Design review of an antibody Fv against a Pseudomonas DUF1652 protein

The target is a DUF1652 domain-containing protein from Pseudomonas, possibly just one domain of it.

Target sequence: MFLSALELRNIIESSFLPKRCQCTLTPELSMTIKVYSDRETDHLDLIKTGIDAKHLNGCREINELITELREDMQKRADVQPLHPDRKAL

Starting Fv: VH: QVQLVESGGNVVQPGRSLRLSCTASGFTFELYNMHWVRQAPDKGLEWVAIIIHFSGEKFYADSVKGRFTISRDNSKDTLYLQMNSLRAEDTAVYYCAKEDYTESASGHMNVWGQGTTVTVSS VL: DIQMTQSPSTLSASVGDRVTITCRASQSISDFLAWYQQKPGKAPKLLIYKASSLQSGVPSRFSGSGSGTEFTLTISGLQPDDFATYYCQQQFGLGTFGQGTKVEIK

Structure prediction before any mutation:
Amino acid sequence: MFLSALELRNIIESSFLPKRCQCTLTPELSMTIKVYSDRETDHLDLIKTGIDAKHLNGCREINELITELREDMQKRADVQPLHPDRKAL
Amino acid sequence: QVQLVESGGNVVQPGRSLRLSCTASGFTFELYNMHWVRQAPDKGLEWVAIIIHFSGEKFYADSVKGRFTISRDNSKDTLYLQMNSLRAEDTAVYYCAKEDYTESASGHMNVWGQGTTVTVSS
Amino acid sequence: DIQMTQSPSTLSASVGDRVTITCRASQSISDFLAWYQQKPGKAPKLLIYKASSLQSGVPSRFSGSGSGTEFTLTISGLQPDDFATYYCQQQFGLGTFGQGTKVEIK
């Protein structure tokens, strides 16, 4: 299986529906993922930076990342909103 | 060649159950969100259900919630729709559809099957 | 629960005409809107995604515009192959469709 960087980002973004997600990737393959609230405009439910995308080359690795992110997002849904860079409340 | 083929459509009585299948080929099935969309005779398109890749989360139109279950078997590259407690208004051609990620993650569906016909009549 | 309303329901036009189909959302959907074409007995075909992006292989006479709650599909120079039913679909949430617009030969 072969995935372009654009396809990889789009696959990750689509995994958080109905929430909107922005996935960005540096030339050094450092990935940032932002998942926006579906309840409040411009609020983040999750931000994860510094993800090493060099090893996201198969379904297993992508699935493991998405699973971790969804678990982290669920844990944060039980507490205060994220840090000010993620619009704390 | 990317292809989706639906099967399992039939004529059934109200209150009965039916399971539709959609067999995928030509792409890595487990990487994609998959949808069911239906179209009643001489009517418009109605979105029915989605299953999210990897997480397996499932979402339904209000008209089918509690009666229909979407599922997938990634080892068989197959999408399913289990339809219980069928009603006359469920009569439609049922399409499966694949999201596209080549340019954007906008949720658009670039590949559709040919459809399978479900008729619910007494 | 995002409702999509298309207008008109039916449109009569001649080859060469410029036709415009409108789609309105019950709430802002940003630019998350797709347009599909469907001919009788066939599955829908994607024309436009993300409000204005043309799908590969779709003729350039098709164009889309809009954001927020108001969107248009325009066919510039209608061809015989374009007589069909057109659907918008919001993609901000879980993908509800408009009721369709049938474009018929005059």

Binder residues carry H: for the heavy chain or L: for the light chain, and target residues have no prefix. Numbering runs sequentially along each chain.

The site spans two helical stretches, one bearing N10, I11, S14 and S15, the other C59, I62, N63, I66 and R70, along with loop residues including M1, P18 and R20. In the starting design, the heavy chain covers the helices while the light chain meets P18 and R20. All structures and binding effects here come from computed models of the complex, not from measurements.

1. The first mutant changes N to P at position H:110, in CDR-H3, and computed binding goes up. Neither residue holds a contact with the target. Elsewhere, L:F92 gains packing and a backbone hydrogen bond with R20, while H:E30 leaves C59. Proline restricts the backbone, so it may help indirectly by shaping the loop. The edit is carried forward.

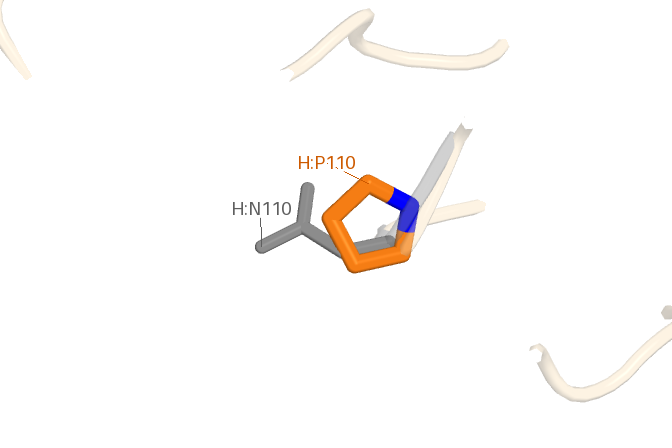
N to P at position H:110, with the old side chain gray and the new one orange; target residues, blue in close-ups, are too distant to appear. Dashes in these pictures mark polar contacts in a single prediction; the discussion ignores those that don't recur across predictions.

2. Changing F to W at position L:32, in CDR-L1, gives a better predicted binder. Both rings lie against R20, but the larger indole plausibly offers arginine a broader surface. A salt bridge also appears between H:E103 and R9. The tryptophan is kept.

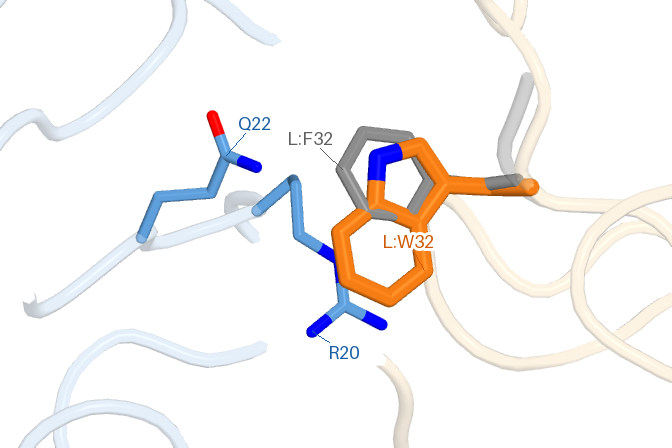
F to W at position L:32, with target R20 and Q22.

3. This mutant combines L to Y at position H:31 and N to H at position H:33, in CDR-H1, with E to Q at position H:103, in CDR-H3. The set is predicted to be very damaging. In the best design so far, H:L31 grazes E7 and N10, H:N33 hydrogen-bonds to S14, and H:E103 holds R9 by a salt bridge and a backbone hydrogen bond. The mutant cannot be placed reliably on the target. Added bulk or lost charge could be responsible, but no edit is isolated, and all are dropped.

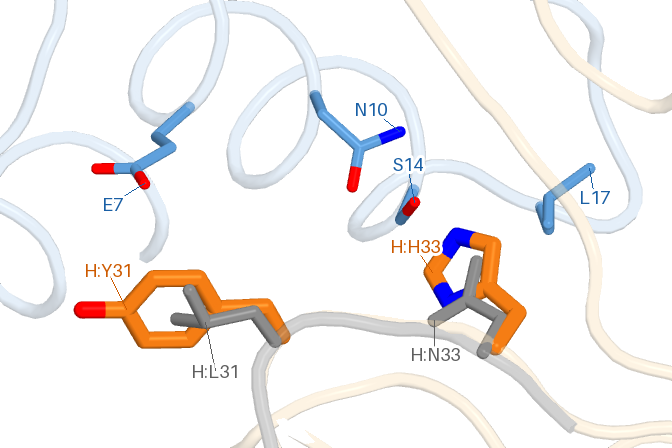
L to Y at position H:31 and N to H at position H:33, with target E7, N10, S14 and L17.

4. H to N at position H:53, in CDR-H2, comes with Y to I at position H:101 and A to P at position H:105, in CDR-H3. Together they are expected to enhance affinity. H:H53 hydrogen-bonds to N10 and touches I11, whereas H:N53 rests against S15 and hydrogen-bonds to it. H:Y101 lies on L6 and N10, whereas H:I101 meets E7 and I11 and makes a backbone hydrogen bond to N10. Position H:105 has no lasting contact either way. The binder shifts, bringing CDR-H1 onto M1, I11 and C59 while giving up contacts at S14 and between H:F54 and I11. The smaller side chains at H:53 and H:101 may permit a better fit, though no single edit can be credited. All three are carried forward.

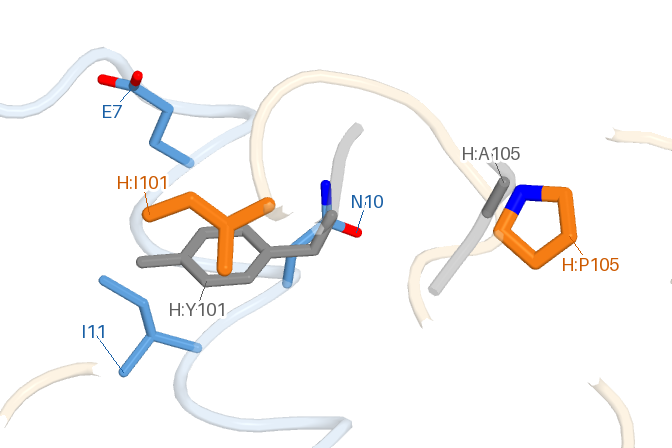
Y to I at position H:101 and A to P at position H:105, with target E7, N10 and I11.

5. An edit of F to Y at position L:92, in CDR-L3, is predicted to be harmless but brings no gain. Both residues pack against R20 and make a backbone hydrogen bond with it, so the hydroxyl appears to add nothing. Phenylalanine stays.

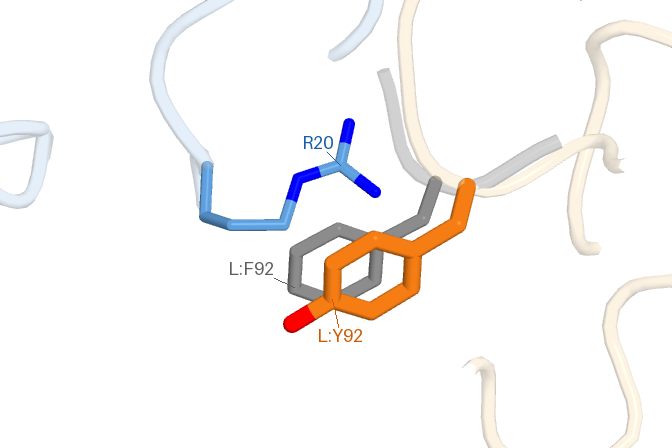
F to Y at position L:92, with target R20.

6. With G to V at position H:107, in CDR-H3, computed binding goes down. Valine reaches L17, where glycine has no stable contact. Around N10, H:E103 loses its backbone hydrogen bond and H:S106 its packing, while H:S104 and H:I101 pick up similar contacts. The branched residue may push the loop into a less favorable shape, and it is not kept.

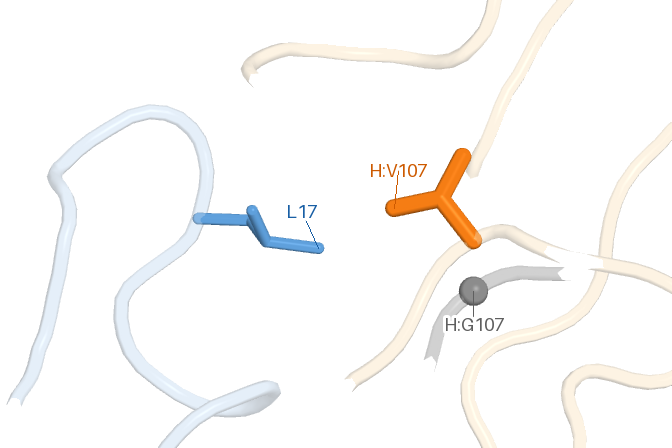
G to V at position H:107, with target L17.

7. Three CDR-H3 neighbors change together: S to L at position H:106, G to V at position H:107 and H to N at position H:108. The result is a far poorer predicted binder. The contact of H:S106 with N10 disappears, the leucine and valine only brush R20, and H:108 stays off the target. The binder moves toward S14 and L17, losing CDR-H1 contacts with M1 and C59. Extra bulk in the loop may drive that move. None of the edits is retained.

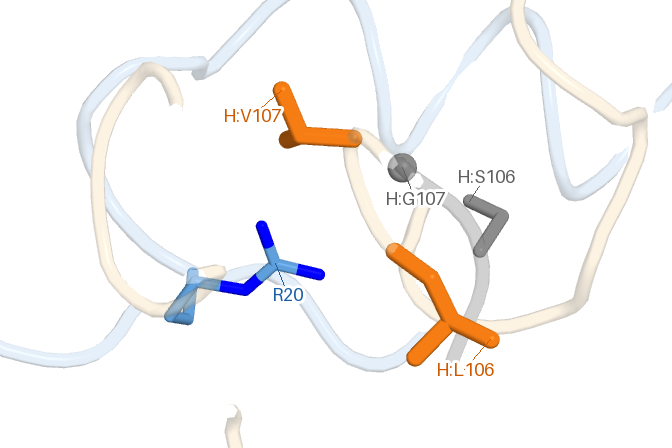
S to L at position H:106 and G to V at position H:107, with target R20.

8. On its own, S to L at position H:106 is expected to reduce affinity sharply. Serine sits against N10, but leucine goes to L17, and the backbone hydrogen bond from H:E103 to N10 is lost. New CDR-H2 contacts with S14 and I11 do not compensate. A small polar residue seems better suited beside N10, and serine stays.

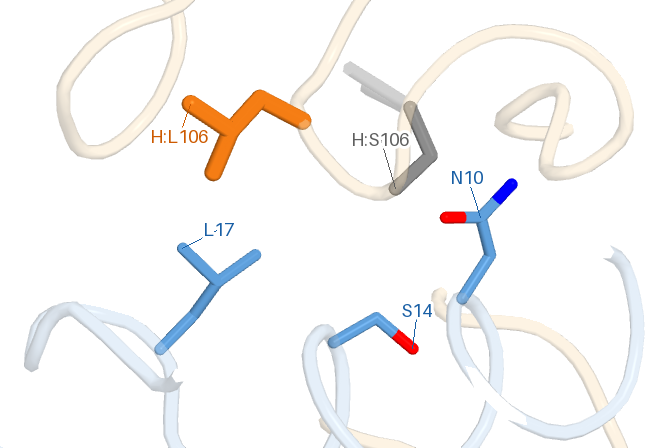
S to L at position H:106, with target N10, S14 and L17.

9. This mutant joins F to V at position H:54 and F to L at position H:59, in CDR-H2, with G to F at position L:93, in CDR-L3. Computed binding goes down steeply. Beforehand, H:F54 nestles among C59, I62, N63 and I66, H:F59 covers P18, and L:G93 skims L17. Afterward, no dependable binding arrangement emerges. Lost aromatic packing and crowding near L17 are both possible causes, and the set is discarded.

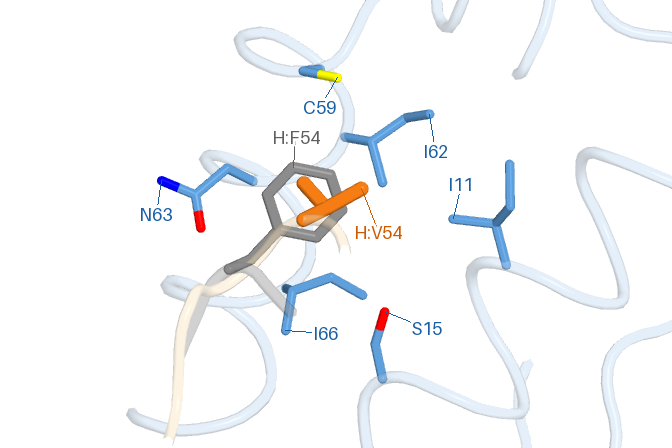
F to V at position H:54, with target I11, S15, C59, I62, N63 and I66.

10. A lone edit of F to P at position H:54 is predicted to be very harmful. The modelled complex becomes too uncertain to show contacts. Proline probably cannot fill the largely hydrophobic patch around I62 and I66, and it may distort CDR-H2. Phenylalanine remains.

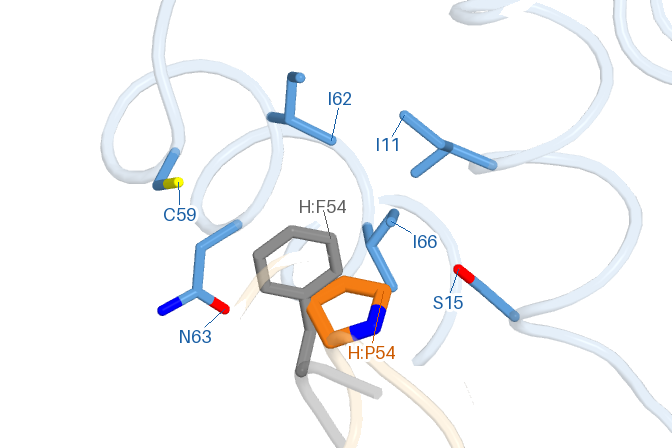
F to P at position H:54, with target C59, I62, N63 and I66.

11. Changing Q to E at position L:55, in CDR-L2, is predicted to be tolerated, with binding about level. Neither residue engages the target steadily, which may be why the added charge matters little. The edit is not adopted.

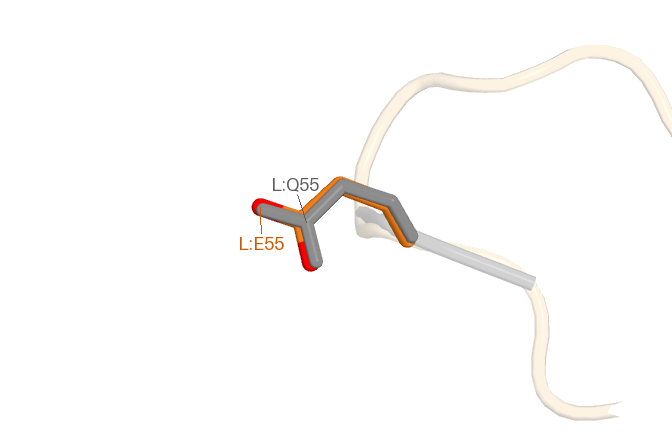
Q to E at position L:55, with no target residue near enough to draw.

12. The mutant with L to V at position H:31 is a much poorer predicted binder. Leucine spans M1, I11 and C59, while the shorter valine misses C59. H:N53 also loses its hydrogen bond to S15, although H:F54 gains contact with I11. Leucine's reach across this hydrophobic surface appears to matter, and it stays.

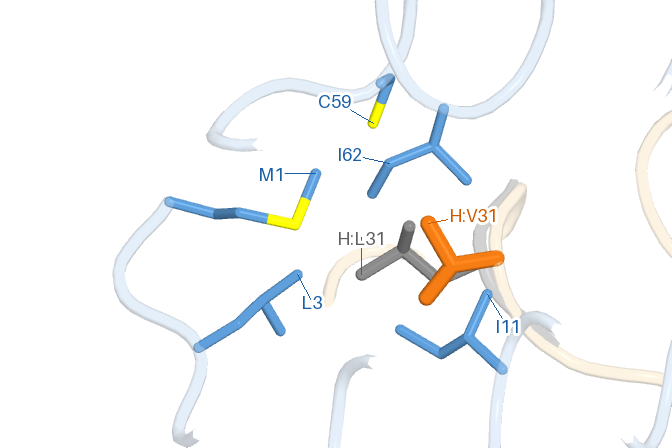
L to V at position H:31, with target M1, L3, I11, C59 and I62.

13. Here S to L at position H:106 and G to V at position H:107 accompany F to Y at position L:92. The combination is expected to reduce affinity. Neither new heavy-chain residue settles on the target, and N10 loses its contacts with H:S106 and the H:E103 backbone. L:Y92 keeps the backbone hydrogen bond to R20 but not the packing. The contacts do not explain why the penalty is milder than for the H:106 edit alone. The best design so far is unchanged.

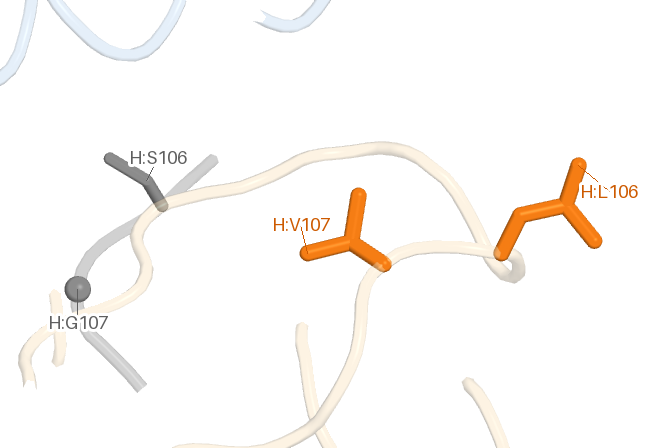
S to L at position H:106 and G to V at position H:107, with no target residue close enough to show.

14. An edit of N to D at position H:53 is predicted to be severely damaging. Asparagine hydrogen-bonds to S15, whereas the mutant has no trustworthy placement. Aspartate is similar in size but lacks the amide donor and puts a charge into a probably sheltered spot, either of which could account for this. Asparagine is retained.

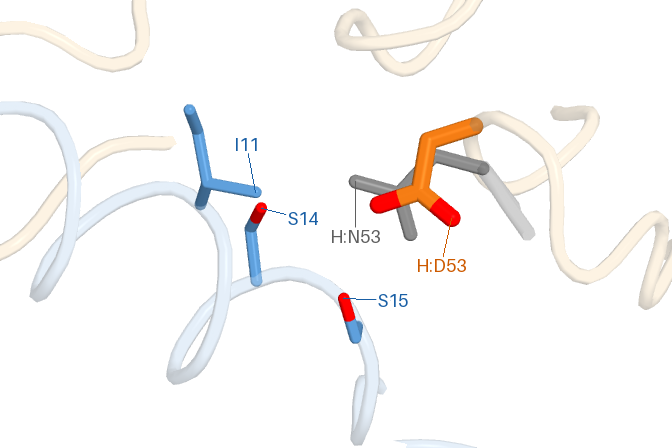
N to D at position H:53, with target I11, S14 and S15.

15. After E to M at position H:30, in CDR-H1, computed binding goes down greatly. Glutamate leans on C59, but methionine finds no regular partner. The binder shifts, with CDR-H1 leaving M1 and I11 as contacts form at E7 and S14. Why methionine prompts this is unclear from the contacts. The edit is dropped.

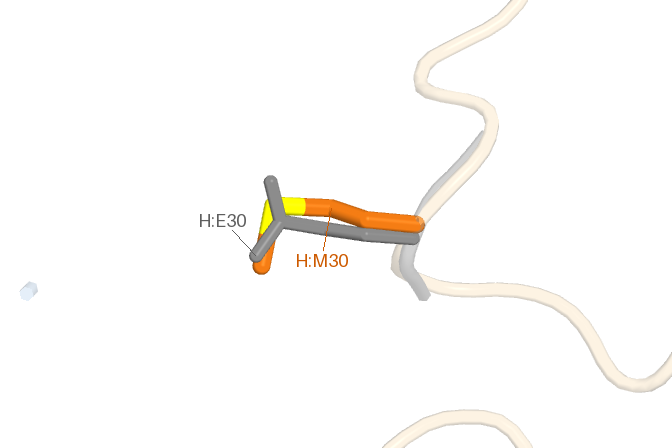
E to M at position H:30, with no target residue within drawing distance.

16. Changing F to Y at position H:54 yields a far poorer predicted binder. Its position on the target is uncertain, so new contacts cannot be read. Only a hydroxyl is added, which suggests that the patch around I62 and I66 has no room or partner for a polar group at the ring's tip. The edit is set aside.

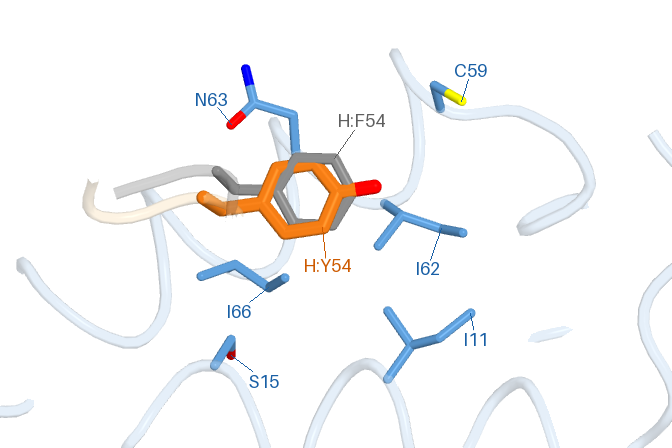
F to Y at position H:54, with target C59, I62, N63 and I66.

17. The edit of F to W at position H:54 is predicted to be harmful, though less so than tyrosine or proline. Tryptophan keeps C59 and I62, adds L3 and I11, and hydrogen-bonds to N63, but gives up I66. The binder shifts, and CDR-H1 loses contacts with M1 and C59. The larger ring seems to fit only at its neighbors' expense, and phenylalanine stays.

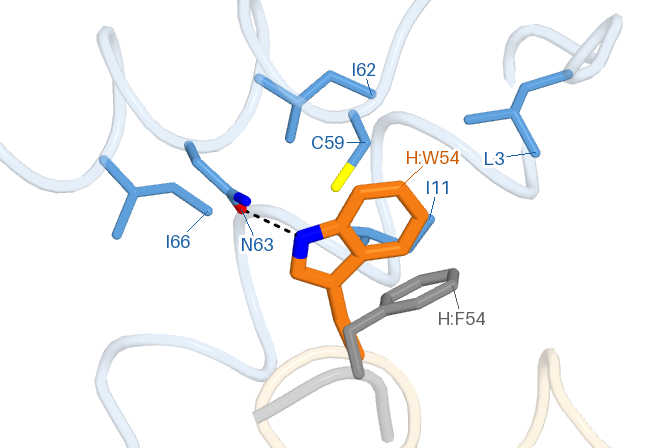
F to W at position H:54, with target L3, I11, C59, I62, N63 and I66.

The best design overall is mutant 4, a far better predicted binder than the start, with a confidently modelled interface. Its new residues are H:N53, H:I101, H:P105, H:P110 and L:W32.

Final Fv: VH: QVQLVESGGNVVQPGRSLRLSCTASGFTFELYNMHWVRQAPDKGLEWVAIIINFSGEKFYADSVKGRFTISRDNSKDTLYLQMNSLRAEDTAVYYCAKEDITESPSGHMPVWGQGTTVTVSS VL: DIQMTQSPSTLSASVGDRVTITCRASQSISDWLAWYQQKPGKAPKLLIYKASSLQSGVPSRFSGSGSGTEFTLTISGLQPDDFATYYCQQQFGLGTFGQGTKVEIK

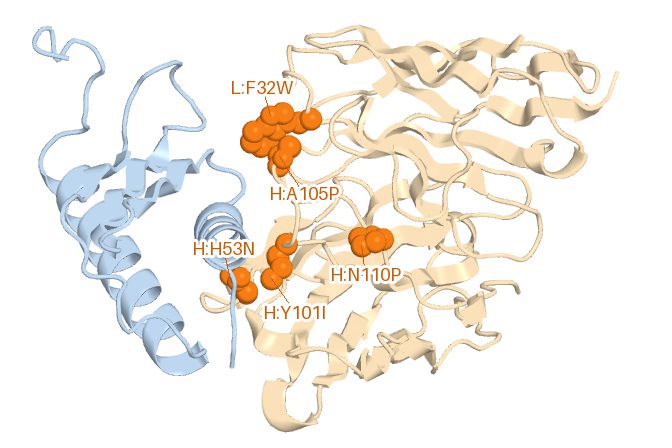
The whole final complex, with the target pale blue, the binder pale orange and side chains that differ from the start as orange spheres.

The predictions favor a closely sized hydrophobic center: phenylalanine at H:54 against C59, I62, N63 and I66, and leucine at H:31 across M1, I11 and C59. Around it they favor glutamate at H:30 by C59, a neutral amide at H:53 for S15, and a broad aromatic ring at L:32 for R20, with either phenylalanine or tyrosine at L:92. In CDR-H3 they prefer serine at H:106, glycine at H:107 and proline at H:110. H:I101, on E7 and I11, and H:P105 are supported only as part of a combination. The model also pairs H:E57 with R70 and sets H:F59 and L:L94 on P18, though none of these is tested alone.

The predictions argue against resizing H:F54 or adding a hydroxyl to it, shortening H:L31, placing a negative charge at H:53, and putting larger hydrophobic residues at H:106 or H:107. New contacts with S14 or L17 do not raise computed binding in mutants that loosen the hold of CDR-H1 on M1 and C59 or of the H:E103 backbone on N10.